# A helical minibinder on a plant VHS domain

The starting design was a minibinder of 69 residues that laid three helices against its target, a VHS domain-containing protein from Mesangiospermae.

Target: MNPLMNWGNKQAKDVVKAVKKRLQNKNPRVQFLALTLLETMIKNCGDFVHFQVVDREVLHDMVKIVRKSTDMQVRDKILVLLDSWQEAFGGPGGKYPQYYHAYAELKVRLEVLHASNIC

Starting design: MSFFFFFIFSNERLRRAFARILASLLEEGDESFFDSIASAARRAGGGSAAFRRFVRELRRRLRRRRRRR

The two are predicted to dock like this:
């Protein structure tokens, strides 16, 4: 969302804030449901949600969960989402390079660990 | 001119998806998420037909789940 359009951002702000709080909840089922809601919002609501996700550093919280997660389903969901979002929104000509940056931070680390590459 | 909650709650597919996910969160004991969404929607235009349709759909899903128990 460009800074000149504020009306849709206020509504999206409250929902994204609630999602961010649930990502910080220790219950992995709550975390997974919050990610599913965020996915639905991103698929259907466009720039209103992207701006709030970037502005509230939700991607940073997602990266932290992958690094310290106790639940493999939540971790895998986040990796799938970041891979999809960096491809859709973070590449050349994309408005939200933050998606690529979050993906890249995890992709390099996980590829080194899982692909049997040297650490 | 887009209205995030109006857009969400006026779209049948999105309204149903939100209601399903919120009902699942309520089953996990997360009543505060519904309160947060309802509060935000009231601030955005709380008497709207779109918001009332969303609340009606959510209540319907919760009643159906209670009856199954």
């Amino acid at each position: 969302m460009n800074p000149l359009m504020n009306w849709g951002n206020k509504q999206a702000k409250d929902v994204v804030k609630a999602v961010k709080k649930r990502l910080q909840n220790k219950n992995p089922r709550v975390q997974f449901l919050a990610l599913t809601l965020l996915e639905t919002m991103i698929k259907n609501c466009g720039d209103f949600v992207h701006f709030q996700v970037v502005d509230r550093e939700v991607l940073h919280d997602m990266v932290k969960i992958v690094r310290k997660s106790t639940d493999m389903q939540v971790r895998d969901k986040i990796l799938v989402l970041l891979d999809s979002w960096q491809e859709a929104f973070g590449g050349p000509g994309g408005k939200y390079p933050q998606y690529y940056h979050a993906y890249a931070e995890l992709k390099v680390r996980l590829e080194v660990l899982h692909a049997s590459n040297i650490c | 001119m887009s209205f995030f909650f109006f857009f969400i709650f006026s779209n049948e597919r999105l309204r149903r998806a939100f209601a399903r996910i919120l009902a699942s969160l309520l089953e996990e004991g997360d009543e505060s998420f519904f309160d947060s969404i309802a509060s935000a929607a009231r601030r955005a235009g709380g008497g709207s037909a779109a918001f009332r349709r969303f609340v009606r759909e959510l209540r319907r899903r919760l009643r159906r789940r209670r009856r199954r128990r």

On the binder's first helix, Phe4 sat among the target's Gln11, Ala12, Val15, Met41 and Cys45. The second helix placed Phe18, Ile21 and Leu25 along a hydrophobic strip running from the target's Met41 to Val30. Binder residues Glu28 and Asp30 paired with target arginines, and the third helix brought Phe33 against the target's Ala18, Arg22 and Leu37.

All structures and outcomes were computed rather than measured, with changes in binding reflecting how a structure prediction model rated each mutant's interface.

## The loop near the target's arginines

The first mutant changed binder leucine 25 to tryptophan and aspartate 30 to tyrosine. Leu25 had rested on the target's Val30 and Leu33, while Asp30 had formed a salt bridge with its Arg22. Predicted binding was greatly reduced, and the binder could not be placed with confidence. The large rings may have crowded the interface, and tyrosine could not supply the lost negative charge.

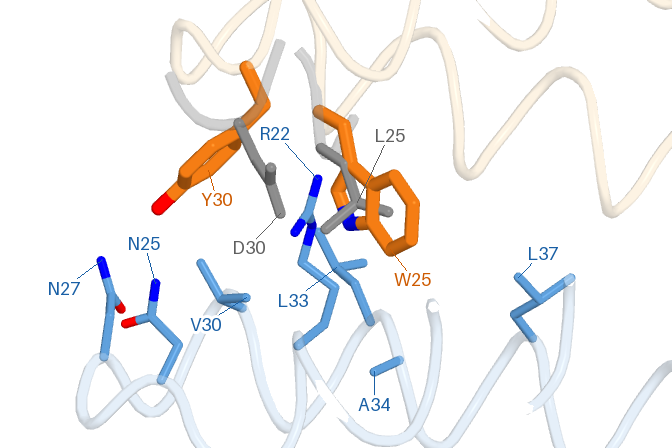
Leucine 25 to tryptophan and aspartate 30 to tyrosine, with old side chains gray, new ones orange and target residues, including Arg22, Val30 and Leu33, blue. The close-ups each come from a single predicted structure, whose polar contacts are dashed; the text goes by what most predictions agree on, which may be fewer bonds.

Next, glutamate 28 went to aspartate and aspartate 30 to glutamate, at positions that had paired with the target's Arg29 and Arg22, respectively. This mutant was expected to be a weaker binder than the start. No reliable pose emerged. Since both charges were preserved, side-chain reach probably mattered at one or both sites.

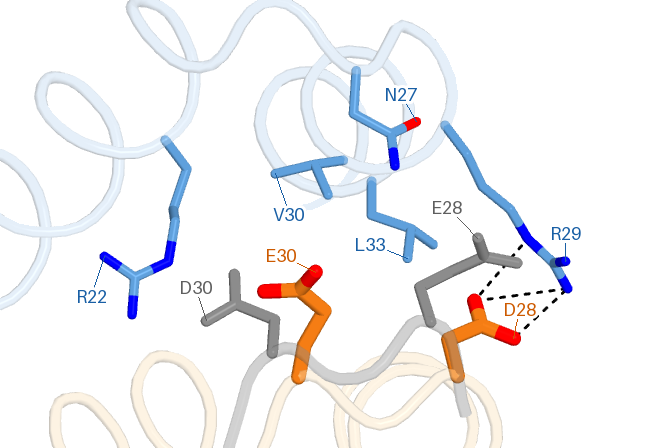
Glutamate 28 to aspartate and aspartate 30 to glutamate, near the target's Arg22 and Arg29.

## Around the target's Asn44 and Cys45

Phenylalanine 3 to serine came with leucine 14 to threonine. Phe3 had only grazed the target's Trp7, and Leu14 had leaned on its Asn44. The pair was predicted to be advantageous, and this mutant became the working design. Thr14 added a hydrogen bond to Asn44, Ser3 brushed the target's Gln11 and Phe48, and binder Phe7 gained contact with Phe48. Small polar residues may have suited these edges, though neither substitution was tested alone.

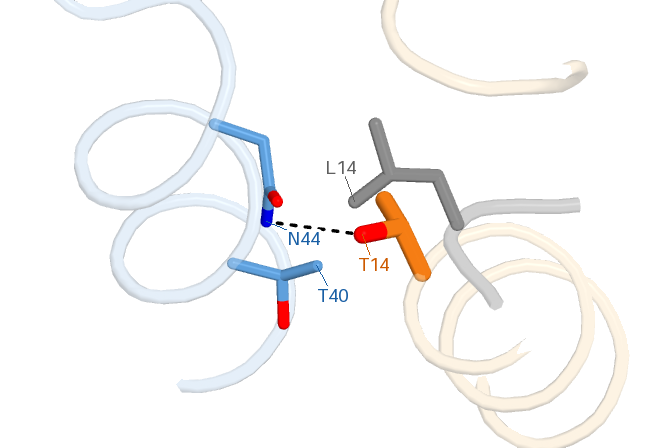
Leucine 14 to threonine, beside the target's Thr40 and Asn44.

On that background, phenylalanine 4 was changed to leucine and phenylalanine 18 to methionine. Phe4 had filled a pocket that included the target's Ala12, Val15, Met41 and Val49, while Phe18 had covered its Leu37 and Met41. The mutant was predicted to bind far more weakly, and its placement was uncertain. One or both rings probably supplied packing that aliphatic chains could not reproduce.

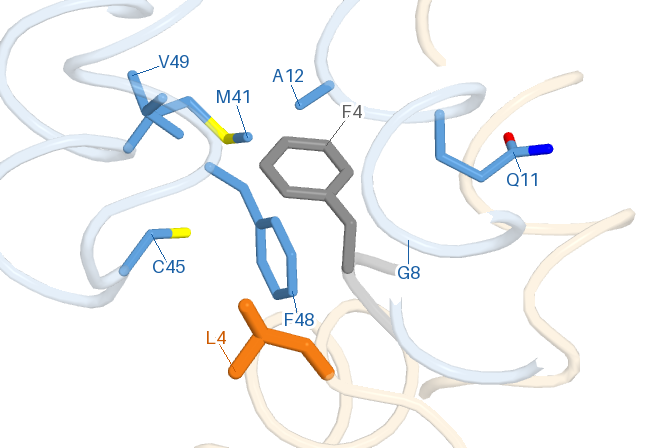
Phenylalanine 4 to leucine, among the target's Gln11, Ala12, Met41 and Cys45.

Another mutant combined phenylalanine 7 to leucine with threonine 14 to tryptophan. Phe7 had touched the target's Cys45 and Phe48, and Thr14 had hydrogen-bonded to its Asn44. Together the substitutions were expected to hurt. Trp14 kept that bond and reached Cys45, but Leu7 made no lasting contact, and binder Phe4 lost Phe48. Thinner packing by the first helix was a plausible cause.

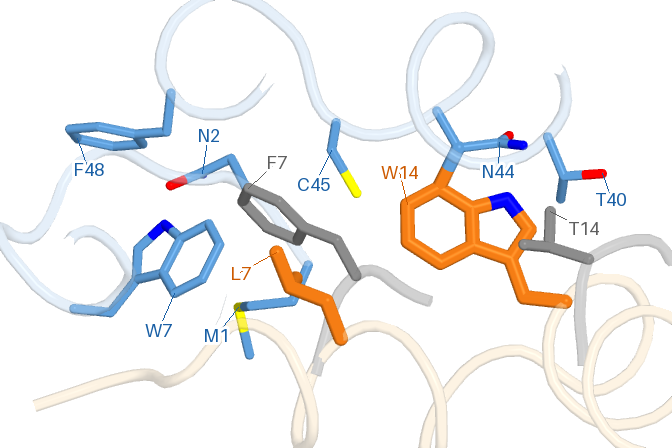
Phenylalanine 7 to leucine and threonine 14 to tryptophan, near the target's Asn44, Cys45 and Phe48.

## Along the second helix and its flanks

Serine 3 to threonine was paired with glutamate 28 to threonine. Ser3 had made only glancing contacts, whereas Glu28 had formed a salt bridge with the target's Arg29, hydrogen-bonded to its Asn27 and touched its Val30. Predicted binding was reduced. Thr3 reached the target's Leu4, Thr28 retained only Val30, and binder Phe5 lost a backbone hydrogen bond to the target's Gln11. Removing the carboxylate likely cost more than the new packing returned.

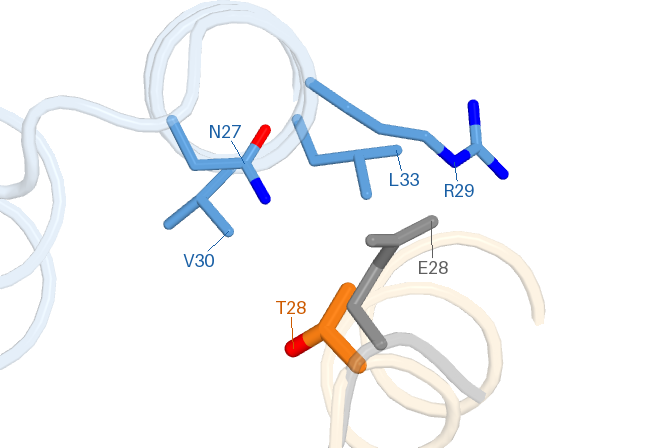
Glutamate 28 to threonine, beside the target's Asn27, Arg29 and Val30.

Threonine 14 was then changed to isoleucine, and isoleucine 21 to threonine. Thr14 had engaged the target's Asn44, and Ile21 had lain across its Leu33, Thr36 and Leu37. The combination was predicted to be damaging. Ile14 touched Asn44 without a hydrogen bond, Thr21 no longer reached Thr36, and binder Phe7 lost the target's Cys45. A smaller, polar residue at 21 may have covered the hydrophobic strip poorly.

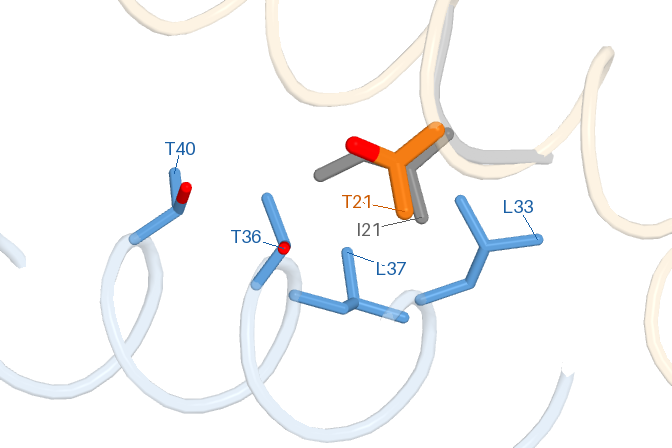
Isoleucine 21 to threonine, against the target's Leu33, Thr36 and Leu37.

In the first helix, phenylalanine 5 to isoleucine accompanied phenylalanine 7 to tyrosine. Phe5 had rested on the target's Gln11 and Val15, and Phe7 on its Cys45 and Phe48. A weaker binder was expected. Ile5 kept only the backbone hydrogen bond to Gln11, while Tyr7 left Phe48 and hydrogen-bonded to the backbone of the target's Asn44. The new bond apparently did not offset the lost packing.

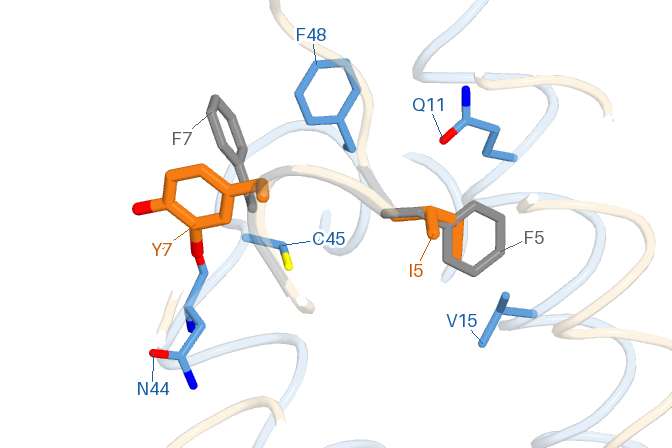
Phenylalanine 7 to tyrosine and phenylalanine 5 to isoleucine, near the target's Gln11, Val15, Asn44 and Cys45.

Glutamate 28 to serine was tried with phenylalanine 33 to glycine. Glu28 had held the target's Asn27 and Arg29, and Phe33 had covered its Ala18, Arg22 and Leu37. Predicted binding fell sharply, and no dependable pose was found. Serine carries no charge, and glycine both removes packing and tends to destabilize helices, so several effects may have combined.

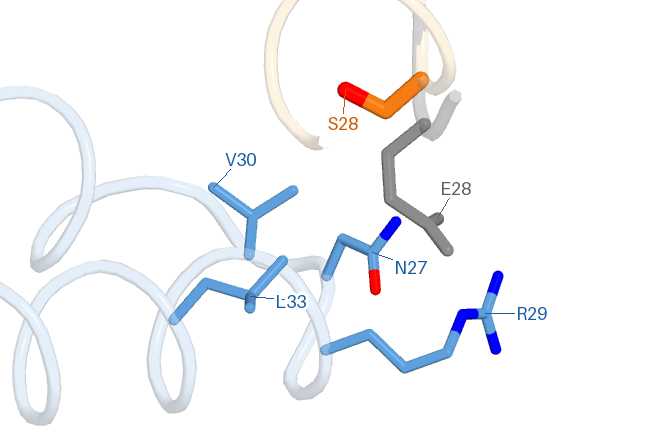
Glutamate 28 to serine, laid onto the working design's pose near the target's Asn27, Arg29 and Val30.

## Opposite the target's Gln11 and Thr40

Phenylalanine 5 to leucine was combined with alanine 40 to leucine. Phe5 had contacted the target's Gln11 and Val15, and binder Ala40 its Asp14. Predicted to bind more tightly, this mutant became the working design. Both leucines made backbone hydrogen bonds to Gln11, and binder Phe33 gained the target's Val19, although binder Arg43 lost its salt bridge to Asp14. The helices may have settled into a better fit.

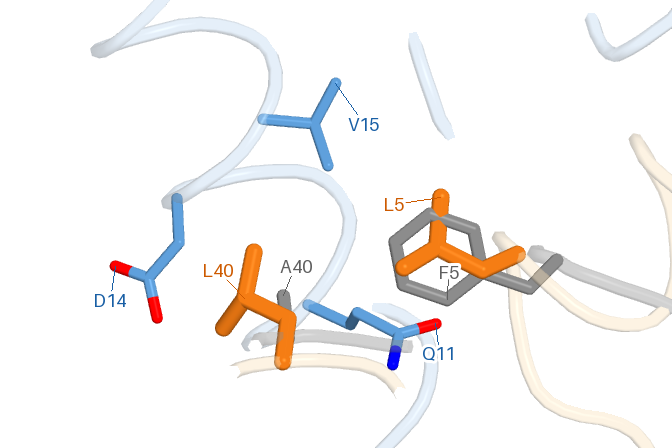
Phenylalanine 5 to leucine and alanine 40 to leucine, by the target's Gln11, Asp14 and Val15.

Threonine 14 to leucine came next, with alanine 17 to arginine. Thr14 by now simply leaned on the target's Asn44, and Ala17 scarcely reached its Thr40. Predicted binding was improved, and both substitutions were carried forward. Leu14 stayed on Asn44, Arg17 lay against Thr40 and hydrogen-bonded to it, and binder Asp30 added packing with the target's Arg22. Arginine's length and polar tip plausibly engaged surface that alanine had left unused, though its share was not isolated.

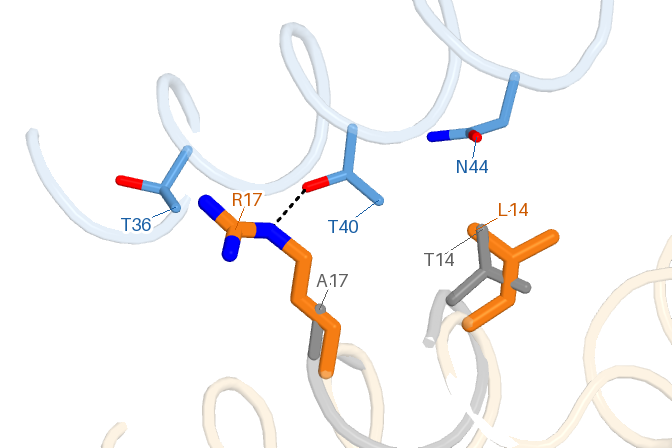
Threonine 14 to leucine and alanine 17 to arginine, opposite the target's Thr36, Thr40 and Asn44.

## The hydrophobic center and its rim

The next mutant changed phenylalanine 4 to methionine and phenylalanine 33 to methionine. Phe4 had occupied the pocket by the target's Met41, and Phe33 had touched its Ala18, Val19, Arg22 and Leu37. The pair was predicted to be severely damaging. Met33 kept the same partners, while Met4 traded the target's Val49 for Phe48. Binder Leu5 and Ile37 lost the target's Val15, Leu40 lost its bond to Gln11, and binder Arg43 approached the target's similarly charged Lys10. These scattered changes suggested that the binder had shifted.

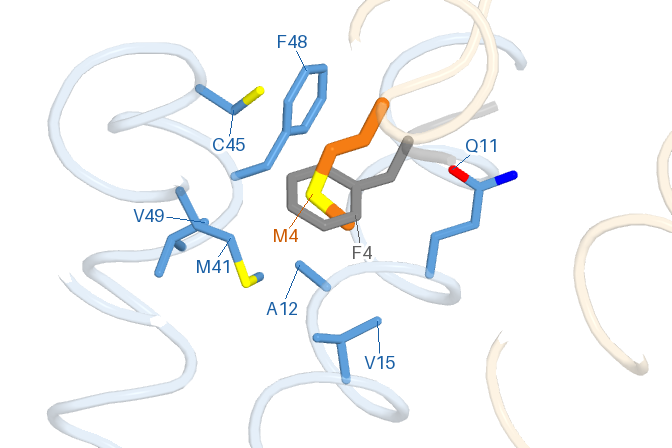
Phenylalanine 4 to methionine, among the target's Val15, Met41, Phe48 and Val49.

Arginine 17 to tyrosine was joined by leucine 25 to methionine. Arg17 had hydrogen-bonded to the target's Thr40, and Leu25 had sat on its Val30 and Leu33. This mutant was expected to be a much weaker binder. Tyr17 touched the target's Thr36 and Thr40 without that bond, and Met25 left Val30 for its Arg22 and Ala34. Binder Phe18 and Ile21 also lost the target's Met41 and Thr36, respectively, suggesting a poorly seated second helix.

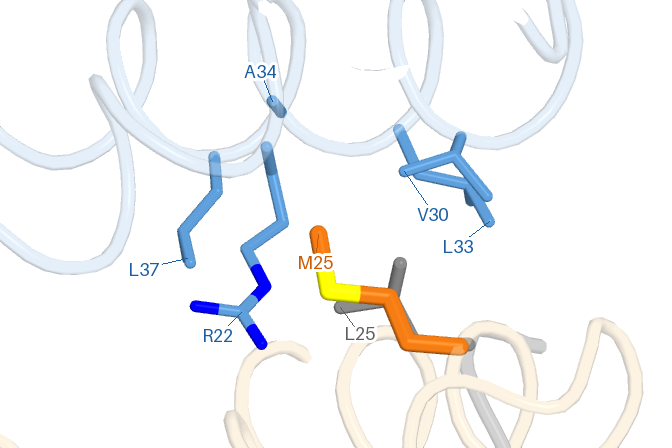
Leucine 25 to methionine, near the target's Arg22, Val30, Leu33 and Ala34.

Phenylalanine 33 to methionine was then made alone, where the ring had covered the target's Ala18, Val19, Arg22 and Leu37. The substitution was expected to help and entered the working design. Met33 retained all those partners. Binder Phe4 gained the target's Gly8, Asp30 hydrogen-bonded to its Asn25, and Ser32 rested on its Arg22, although binder Glu28 and Ile37 lost some packing. A flexible side chain may have let its neighbors adjust. By comparison, the predicted damage in the double methionine mutant pointed to Met4.

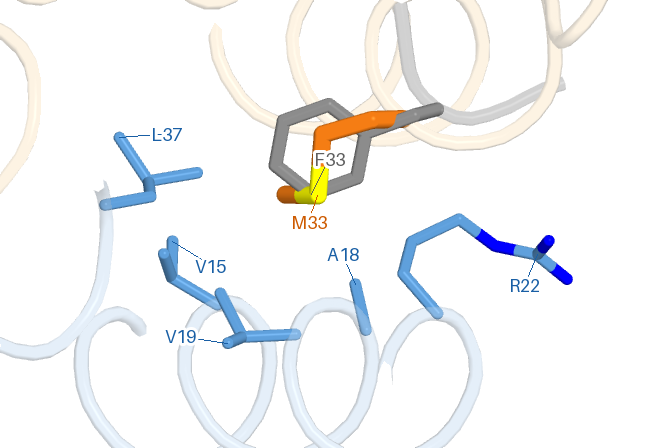
Phenylalanine 33 to methionine, against the target's Ala18, Val19, Arg22 and Leu37.

Leucine 14 to threonine was revisited alongside glutamate 28 to leucine. Leu14 had touched the target's Asn44, and Glu28 had bonded with its Asn27 and Arg29. The mutant was predicted to bind more weakly. Thr14 regained its hydrogen bond, but Leu28 merely lay against Arg29, and binder Leu40 lost its backbone bond to the target's Gln11. Loss of glutamate's polar interactions again seemed the likelier cause.

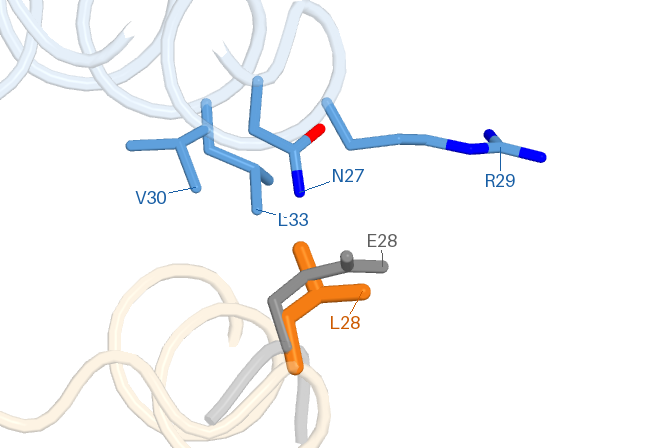
Glutamate 28 to leucine, beside the target's Asn27, Arg29 and Val30.

Phenylalanine 7 to leucine was paired with isoleucine 21 to threonine. Phe7 had rested on the target's Cys45, and Ile21 on its Leu33, Thr36 and Leu37. Predicted binding was greatly reduced. Leu7 moved to the target's Phe48, and Thr21 kept the same partners, while binder Leu5, Ile8 and Ser32 lost packing. Reduced hydrophobic burial may have contributed, but the contacts did not fully explain so large a drop.

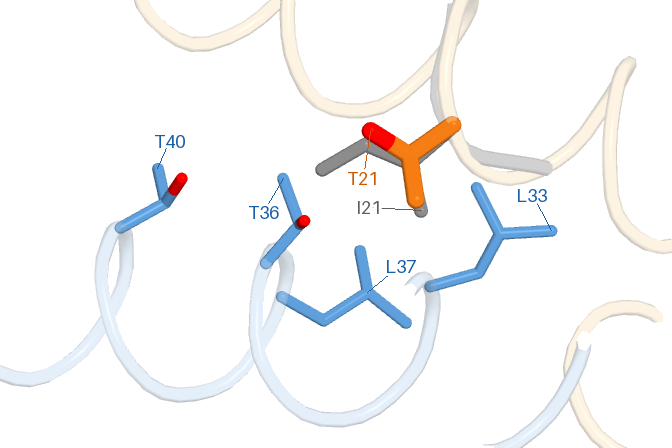
Isoleucine 21 to threonine, facing the target's Leu33, Thr36, Leu37 and Thr40.

## The whole interface

The best design overall carried phenylalanine 3 to serine, phenylalanine 5 to leucine, alanine 17 to arginine, phenylalanine 33 to methionine and alanine 40 to leucine, with position 14 back at leucine. Its interface was modelled with confidence, and it was predicted to bind far more tightly than the start.

Final design: MSSFLFFIFSNERLRRRFARILASLLEEGDESMFDSIASLARRAGGGSAAFRRFVRELRRRLRRRRRRR

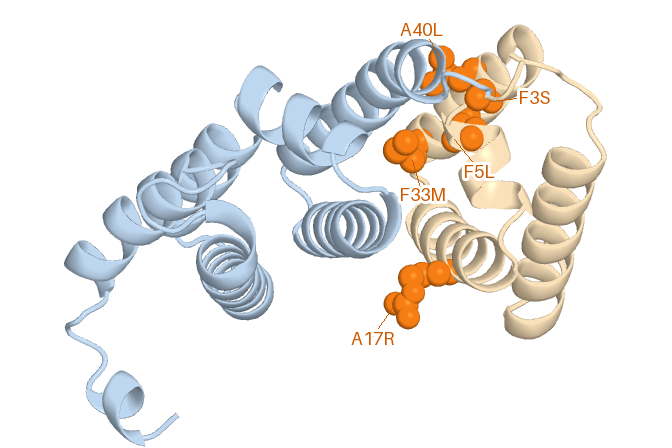
The final complex, with the target pale blue, the binder pale orange and side chains that differ from the start as orange spheres.

The predictions favored a hydrophobic binder face with well-placed polar edges. The clearest anchor was Phe4, in the pocket around the target's Ala12, Val15 and Met41. Binder Phe7 belonged near the target's Cys45, and Phe18, Ile21 and Leu25 along the strip containing its Leu33 and Leu37. Methionine was preferred to phenylalanine at binder position 33. At the edges, the favored design set Glu28 and Asp30 against the target's Arg29 and Arg22, Arg17 over its Thr40, and Ser3, Leu5 and Leu40 around its Gln11. Binder position 14 accommodated leucine or threonine.

The predictions argued against replacing the rings at binder positions 4, 7 and 18, putting threonine at 21 or glycine at 33, lengthening the side chain at 25, and shortening or neutralizing Glu28. Most of these preferences came from paired substitutions, so they were less certain than those at positions 4 and 33.